The starting design is a 115-residue nanobody set against a largely helical face of 5-carboxymethyl-2-hydroxymuconate isomerase from Armatimonadota. All structures and binding outcomes described here are computed, and none is measured.

Target sequence, possibly a single domain of the protein: MPHIHLITSADLVENVDIPDILGKLVRELGAFESVRPRRIKAYHTLHNNWSMGEGAPPGFVHCQVLIKAGRTPELIESIREVLFATLVECFGKSYGEKEAAISLEVRELSENGYVSVLPIGLDGD

Starting nanobody: QLQLVESGGGLVQAGGSMRLSCAASRNIANLSVGWHRQAPGKQRELVAKIFIILTSYADSVKGRFTISRDNTKNTVYLQMNSLKVEDTAVYYCAAKNLRKSKTYWGQGTQVTVSS

Folding the sequences together gives this model.
Amino acid sequence: MPHIHLITSADLVENVDIPDILGKLVRELGAFESVRPRRIKAYHTLHNNWSMGEGAPPGFVHCQVLIKAGRTPELIESIREVLFATLVECFGKSYGEKEAAISLEVRELSENGYVSVLPIGLDGD
Amino acid sequence: QLQLVESGGGLVQAGGSMRLSCAASRNIANLSVGWHRQAPGKQRELVAKIFIILTSYADSVKGRFTISRDNTKNTVYLQMNSLKVEDTAVYYCAAKNLRKSKTYWGQGTQVTVSS
Repeated sequence: MPHIHLITSADLVENVDIPDILGKLVRELGAFESVRPRRIKAYHTLHNNWSMGEGAPPGFVHCQVLIKAGRTPELIESIREVLFATLVECFGKSYGEKEAAISLEVRELSENGYVSVLPIGLDGD
Repeated sequence: QLQLVESGGGLVQAGGSMRLSCAASRNIANLSVGWHRQAPGKQRELVAKIFIILTSYADSVKGRFTISRDNTKNTVYLQMNSLKVEDTAVYYCAAKNLRKSKTYWGQGTQVTVSS
């Protein structure tokens, strides 16, 4: 059920590494005891048209992490800390050269509005 | 099964400097490692932490304290400059596996800042 949505402006040199970056984010989230790795989906949106505020870096990285509702605040903060540090490391050149602002948000999926299913034989129901 | 050993504490005059070391018994590159302190009659507080390339500091020590690590020596350092009497405390090294919510603590080292 976790979703990892990585969003980048098109100017970043690390955009060539997106498949590997998504894989790393999946592995880091999947290493949490309470997260089932086979339920994680990670995907990327590239923006060819964007605008930054006055004085901001020319580009951006934003990552939205959607997790099941009802997790403890401590777990949410740990996921945020691990994945944000991973993200900054993955975009380390753009960050260090002031080419990108980096942000991440952990949000909860709608308790009453979210459903999912795995194919038969992959869900130990 | 992770042991943390603090060293470098002692007595120092206000305005002085001191470096604390936290030696780990095994690799800590993937752990959040930090320094906490507890003054007499006060709650233990986070002073500084380092995780991967990110560092953070309590407001009371920003600009005066610097945390760093040497992963080849499994050691984390706290450089403390411009020390004040209110920095007097027992300083504890802590390493946390954020993925398992497990924290390992050292035994602490006393830092005393005299005026």

Numbering runs sequentially along each chain and follows no antibody scheme. In the nanobody's CDR2, F51 lies against target E81, V82 and A85, while I52, I53 and L54 together cover F84, A85, V88 and E89. Binder K49 forms a salt bridge with target E81. From CDR3, L98 rests on target E81 and V82, and R99 pairs with E28 while lying along A31 and F32.

Each step mutates the reference, the best design so far, and is compared with it. All mutations are in the nanobody.

## Step 1: Position 99

R99N comes out behind the starting design in the prediction and is not kept. Arginine offers a positive charge to target E28 and a long aliphatic stem to A31 and F32. Asparagine is neutral and much shorter, so it probably serves neither role well, although the variant cannot be placed reliably enough to check.

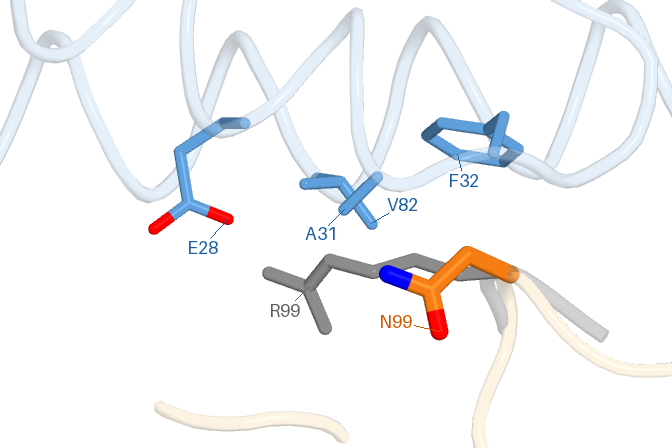
R99N beside target E28, A31, F32 and V82, with the old side chain in gray, the new one in orange and target residues in blue. These views use one predicted model apiece and draw its polar contacts as dashes; some don't hold up in repeat predictions, and the text doesn't count them.

## Step 2: Positions 54 and 99

L54I+R99N is predicted to diminish binding, and the starting design remains the reference. Besides removing the arginine, it puts a β-branched side chain where L54 meets target F84, A85 and V88. No dependable complex emerges, and since R99N is unfavorable by itself, the effect of L54I is unknown.

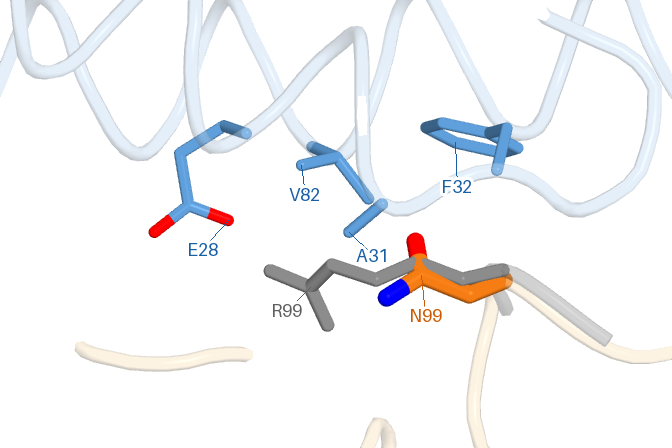
The R99N mutation of step 2, with target E28, A31, F32 and V82.

## Step 3: Positions 56, 99 and 101

S56K+R99H+S101L is more likely to bind, by the model, and becomes the reference. H99 trades the salt bridge for hydrogen bonds to the side chain and backbone of target E28, keeps A31 and F32, and adds V82. L101 reaches target E74 and L75, where serine made no lasting contact. Position 56 stays free of the target with either residue. The CDR3 mutations are thus the likelier source of the gain, though their shares cannot be separated.

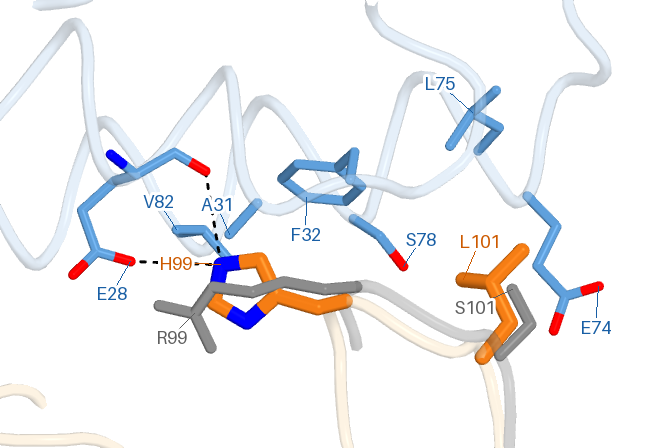
R99H and S101L among target E28, A31, F32, E74, L75, S78 and V82.

## Step 4: Positions 96, 99 and 101

K96R+H99F+L101R falls far behind in the prediction and is dropped. In the reference, K96 pairs with target E74, H99 hydrogen-bonds to E28, and L101 leans on E74 and L75. Phenylalanine cannot make histidine's side-chain hydrogen bonds, and R101 brings charge to a partly nonpolar site. Either could contribute, but the variant's placement is too uncertain to tell.

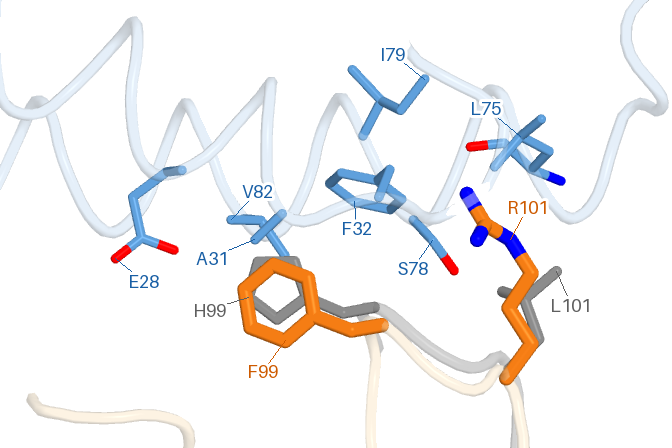
H99F and L101R, with the variant laid onto the earlier design's pose, near target E28, A31, F32, L75, S78, I79 and V82.

## Step 5: Positions 54 and 98

With L54V+L98V the nanobody is less likely to bind, by the model, so both leucines stay. V54 still touches target F84, A85 and V88, but V98 keeps V82 without reaching E81, and binder H99 loses V82. New hydrogen bonds, from binder S32 to target E81 and binder K96 to target S78, apparently do not make up for the thinner packing of the shorter side chains.

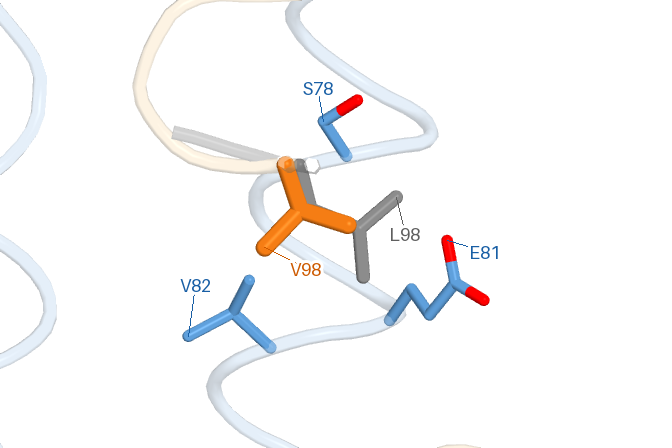
L98V next to target S78, E81 and V82.

## Step 6: Positions 51 and 53

The prediction puts F51L+I53F behind the reference, which is retained. The nanobody shifts on the target: residue 51 moves from V82 and A85 to E77 and E81, while F53 covers F84, A85 and V88 and makes a backbone hydrogen bond to E81. Binder K49 leaves target E81 and joins binder K56 in pairing with E77. Binder I52 exchanges E89 for V82, and L54 loses F84. The rearranged CDR2 seems to fit less well despite its new contacts.

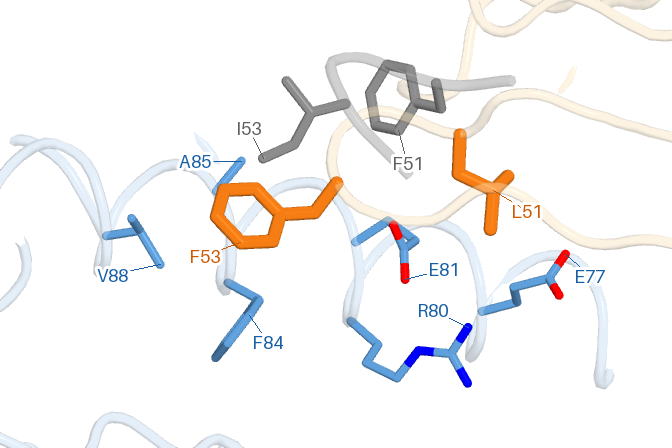
I53F and F51L, with the old binder laid onto the new pose, beside target E77, R80, E81, F84, A85 and V88.

## Step 7: Positions 51 and 99

F51H+H99N is predicted to diminish binding sharply and is discarded. It puts a more polar ring where F51 covers target V82 and A85, and removes the ring that spans E28, A31, F32 and V82. Weakening both loops at once is a plausible cause, though the model settles on no clear binding arrangement.

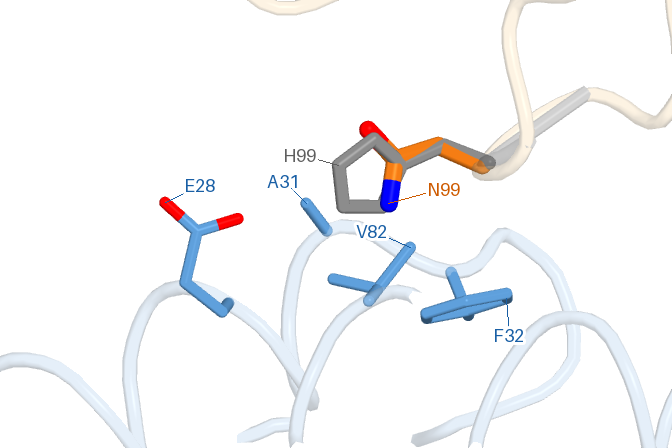
H99N with target E28, A31, F32 and V82.

## Step 8: Positions 56 and 98

K56S+L98Y comes out ahead in the prediction and is carried forward. Y98 preserves leucine's contacts with target E81 and V82 and extends to S78, about a helical turn away. Position 56 returns to serine, still without a steady partner. The broader aromatic surface at 98 is the likely explanation, although that mutation is not tested alone.

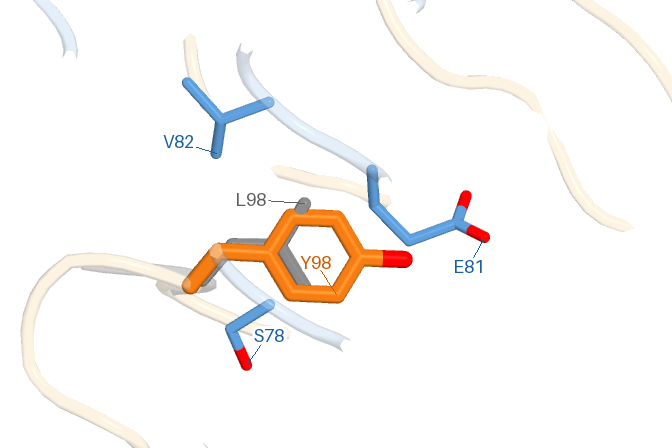
L98Y against target S78, E81 and V82.

## Step 9: Positions 51 and 98

By the model, F51H+Y98V is much less likely to bind, and the reference stands. F51 and Y98 both lie over target E81 and V82, with the former extending to A85 and the latter to S78. A polar ring and a small branched side chain would probably cover this stretch poorly, but there is no trustworthy structure of the variant complex to confirm it.

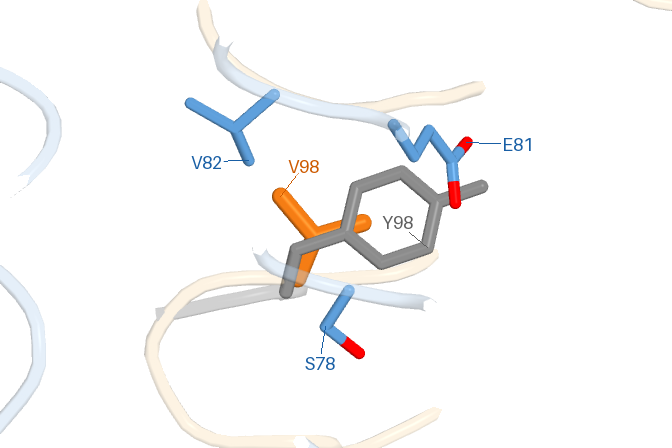
Y98V alongside target S78, E81 and V82.

## Step 10: Positions 96, 98 and 99

K96Y+Y98R+H99S ends up well behind in the prediction, by a large margin, and is set aside. CDR3 gives up the charge that pairs with target E74, the ring over S78, E81 and V82, and the histidine that engages E28. The new contacts cannot be established, and the loss cannot be assigned to any one mutation.

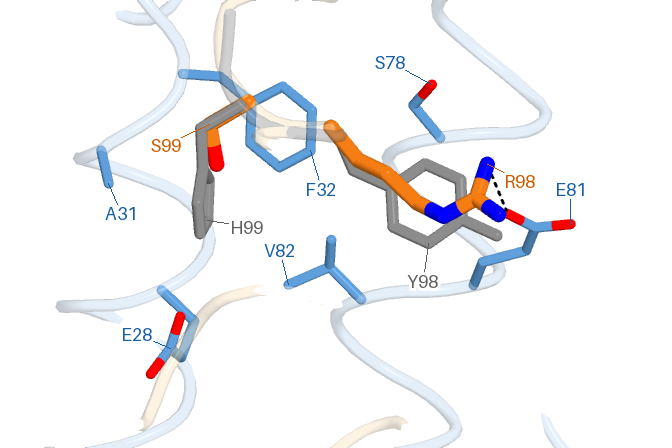
H99S and Y98R near target E28, A31, F32, S78, E81 and V82.

## Step 11: Position 51

F51I leaves predicted binding about unchanged, so the reference keeps phenylalanine. I51 holds target E81 and A85 but not V82. Binder I52, I53 and L101 pick up target T86, E89 and L75, respectively, while K96 loses its salt bridge to E74 and H99 loses V82. These changes appear to balance, suggesting that a nonpolar residue at 51 need not be aromatic.

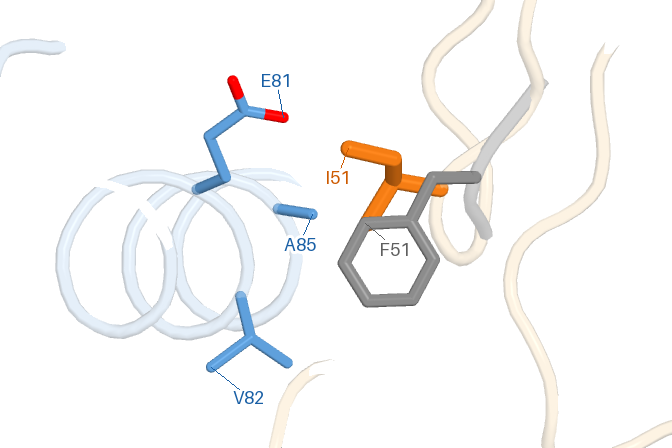
F51I beside target E81, V82 and A85.

## Step 12: Positions 51, 100 and 101

F51P+K100R+L101V is predicted to diminish binding greatly and is not adopted. In the reference, F51 covers target E81, V82 and A85, L101 touches E74, and K100 has no persistent partner. Proline removes the aromatic ring and restricts the backbone, which may distort CDR2. Without a reliable placement, however, the other mutations cannot be ruled out.

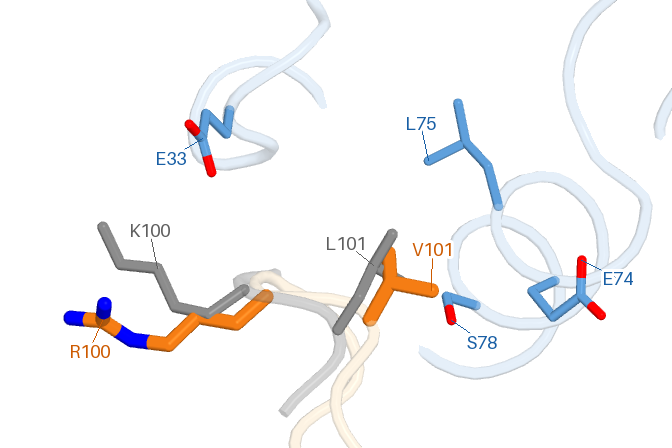
L101V and K100R with target E33, E74, L75 and S78.

## Step 13: Positions 52 and 98

I52F+Y98F comes out behind in the prediction, leaving the reference in place. F52 still meets target A85 and E89, and F98 still meets S78, E81 and V82, so the local contacts do not explain the result. Elsewhere, binder K49 and K96 lose their salt bridges to target E81 and E74. Added bulk at 52 or the missing hydroxyl at 98 may subtly alter how the loops sit.

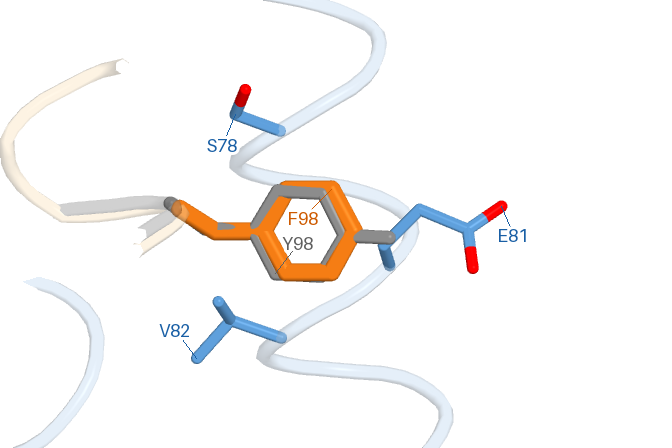
Y98F next to target S78, E81 and V82.

## Step 14: Position 101

L101E is roughly level with the reference in the prediction, and leucine is retained. Glutamate replaces packing against target E74 with a hydrogen bond to S78. Binder K96 also stops pairing with E74, perhaps because of the added negative charge nearby, and the gain and loss seem to cancel.

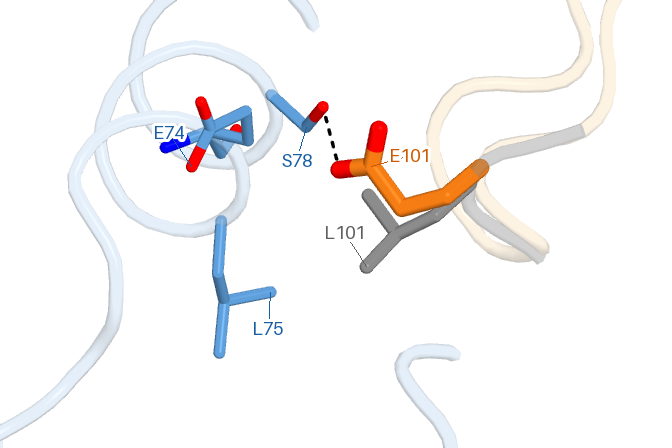
L101E near target E74, L75 and S78.

## Step 15: Positions 49, 52 and 96

K49S+I52V+K96R is about as likely to bind as the reference, by the model, and is not carried forward. V52 maintains contact with target A85 and E89, and R96 preserves the salt bridge to E74. Target E81 loses both its pairing with binder residue 49 and its contact with F51. The K49 salt bridge therefore looks dispensable, unless the accompanying mutations compensate.

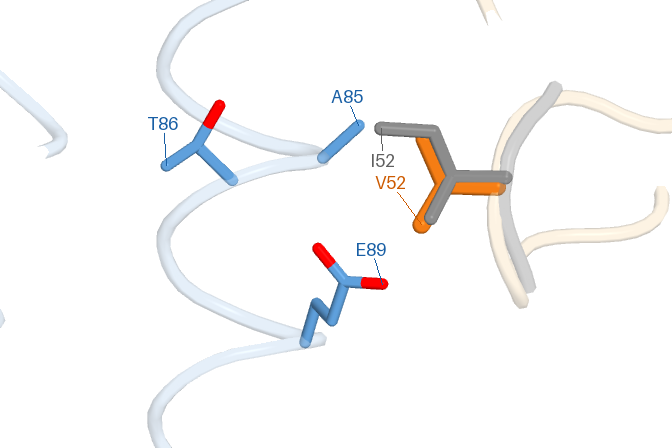
I52V with target A85, T86 and E89.

## Step 16: Position 52

I52R is predicted to boost binding and becomes the reference. Arginine keeps the packing against target A85 and E89, adds salt bridges to E28 and E89, and hydrogen-bonds to T86. Binder I53 also gains E89, and L101 regains L75. This lone mutation accounts for the improvement, probably because its stem stands in for isoleucine while its charged tip reaches the surrounding acidic groups.

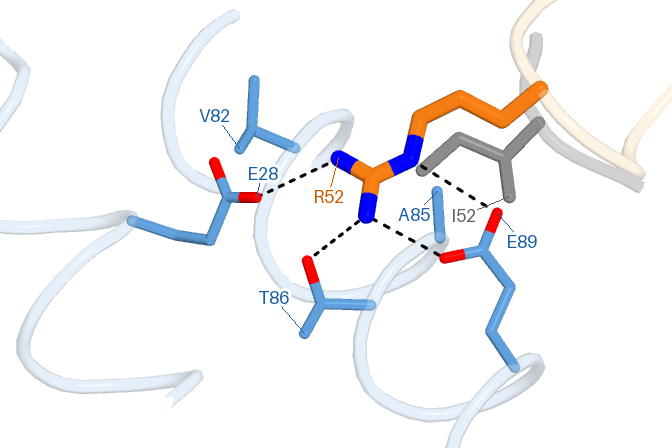
I52R among target E28, V82, A85, T86 and E89.

## Step 17: Position 52

R52Y comes out far behind in the prediction, so arginine stays. Tyrosine still rests on target A85 and E89, but the salt bridges to E28 and E89 and the hydrogen bond to T86 disappear. Binder K96 also loses its pairing with target E74, and L101 loses L75. Bulk and a hydroxyl seem to be poor substitutes for a flexible, positively charged side chain here.

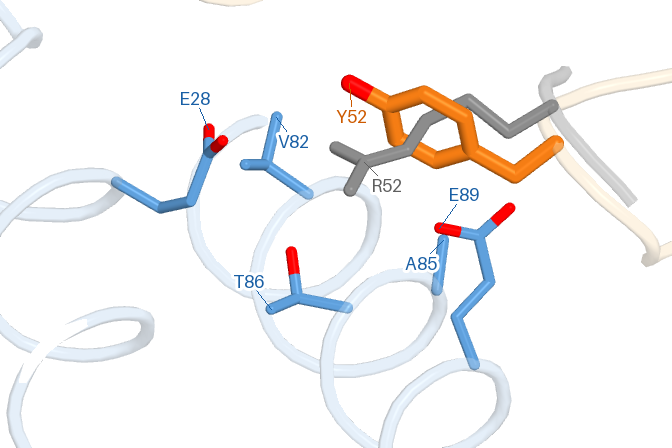
R52Y beside target E28, V82, A85, T86 and E89.

## The best design and what the target favors

The best design is the reference from step 16, which differs from the start by I52R+L98Y+R99H+S101L. It comes out far ahead of the starting design in the prediction, and its interface is modelled with confidence.

Final nanobody: QLQLVESGGGLVQAGGSMRLSCAASRNIANLSVGWHRQAPGKQRELVAKIFRILTSYADSVKGRFTISRDNTKNTVYLQMNSLKVEDTAVYYCAAKNYHKLKTYWGQGTQVTVSS

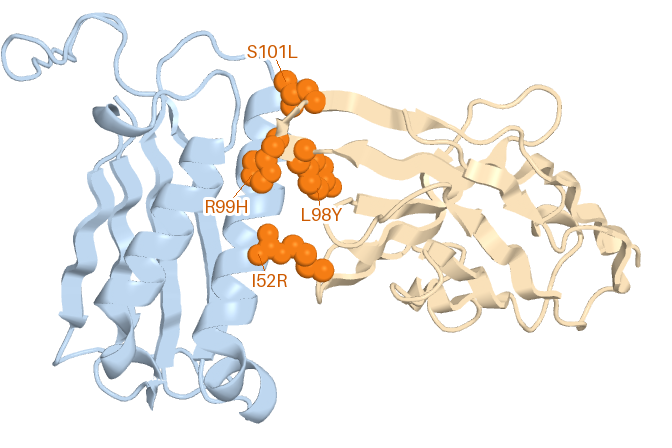
The whole final complex, with the target in pale blue, the binder in pale orange and side chains that differ from the start as orange spheres.

The predictions favor a binder that covers the target's nonpolar helical patch of V82, F84, A85 and V88 and offers polar partners to the glutamates around it. For the covering, they favor phenylalanine or isoleucine at binder position 51, isoleucine at 53, leucine at 54, and tyrosine at 98 across target S78, E81 and V82. At the acidic border, the clearest preference is for arginine at 52, facing target E28, T86 and E89. Histidine at 99 appears to suit its site by combining hydrogen bonds to E28 with packing against A31, F32 and V82.

Other binder positions look more permissive. Position 101 accepts leucine or glutamate, either lysine or arginine at 96 can pair with target E74, and K49 can be replaced in at least one combination.

The predictions disfavor asparagine at 99 in place of arginine, and tyrosine in place of R52. On the weaker evidence of combined mutations, they also argue against histidine or proline at 51, phenylalanine at 52 or 53, valine or arginine at 98, and serine or phenylalanine at 99.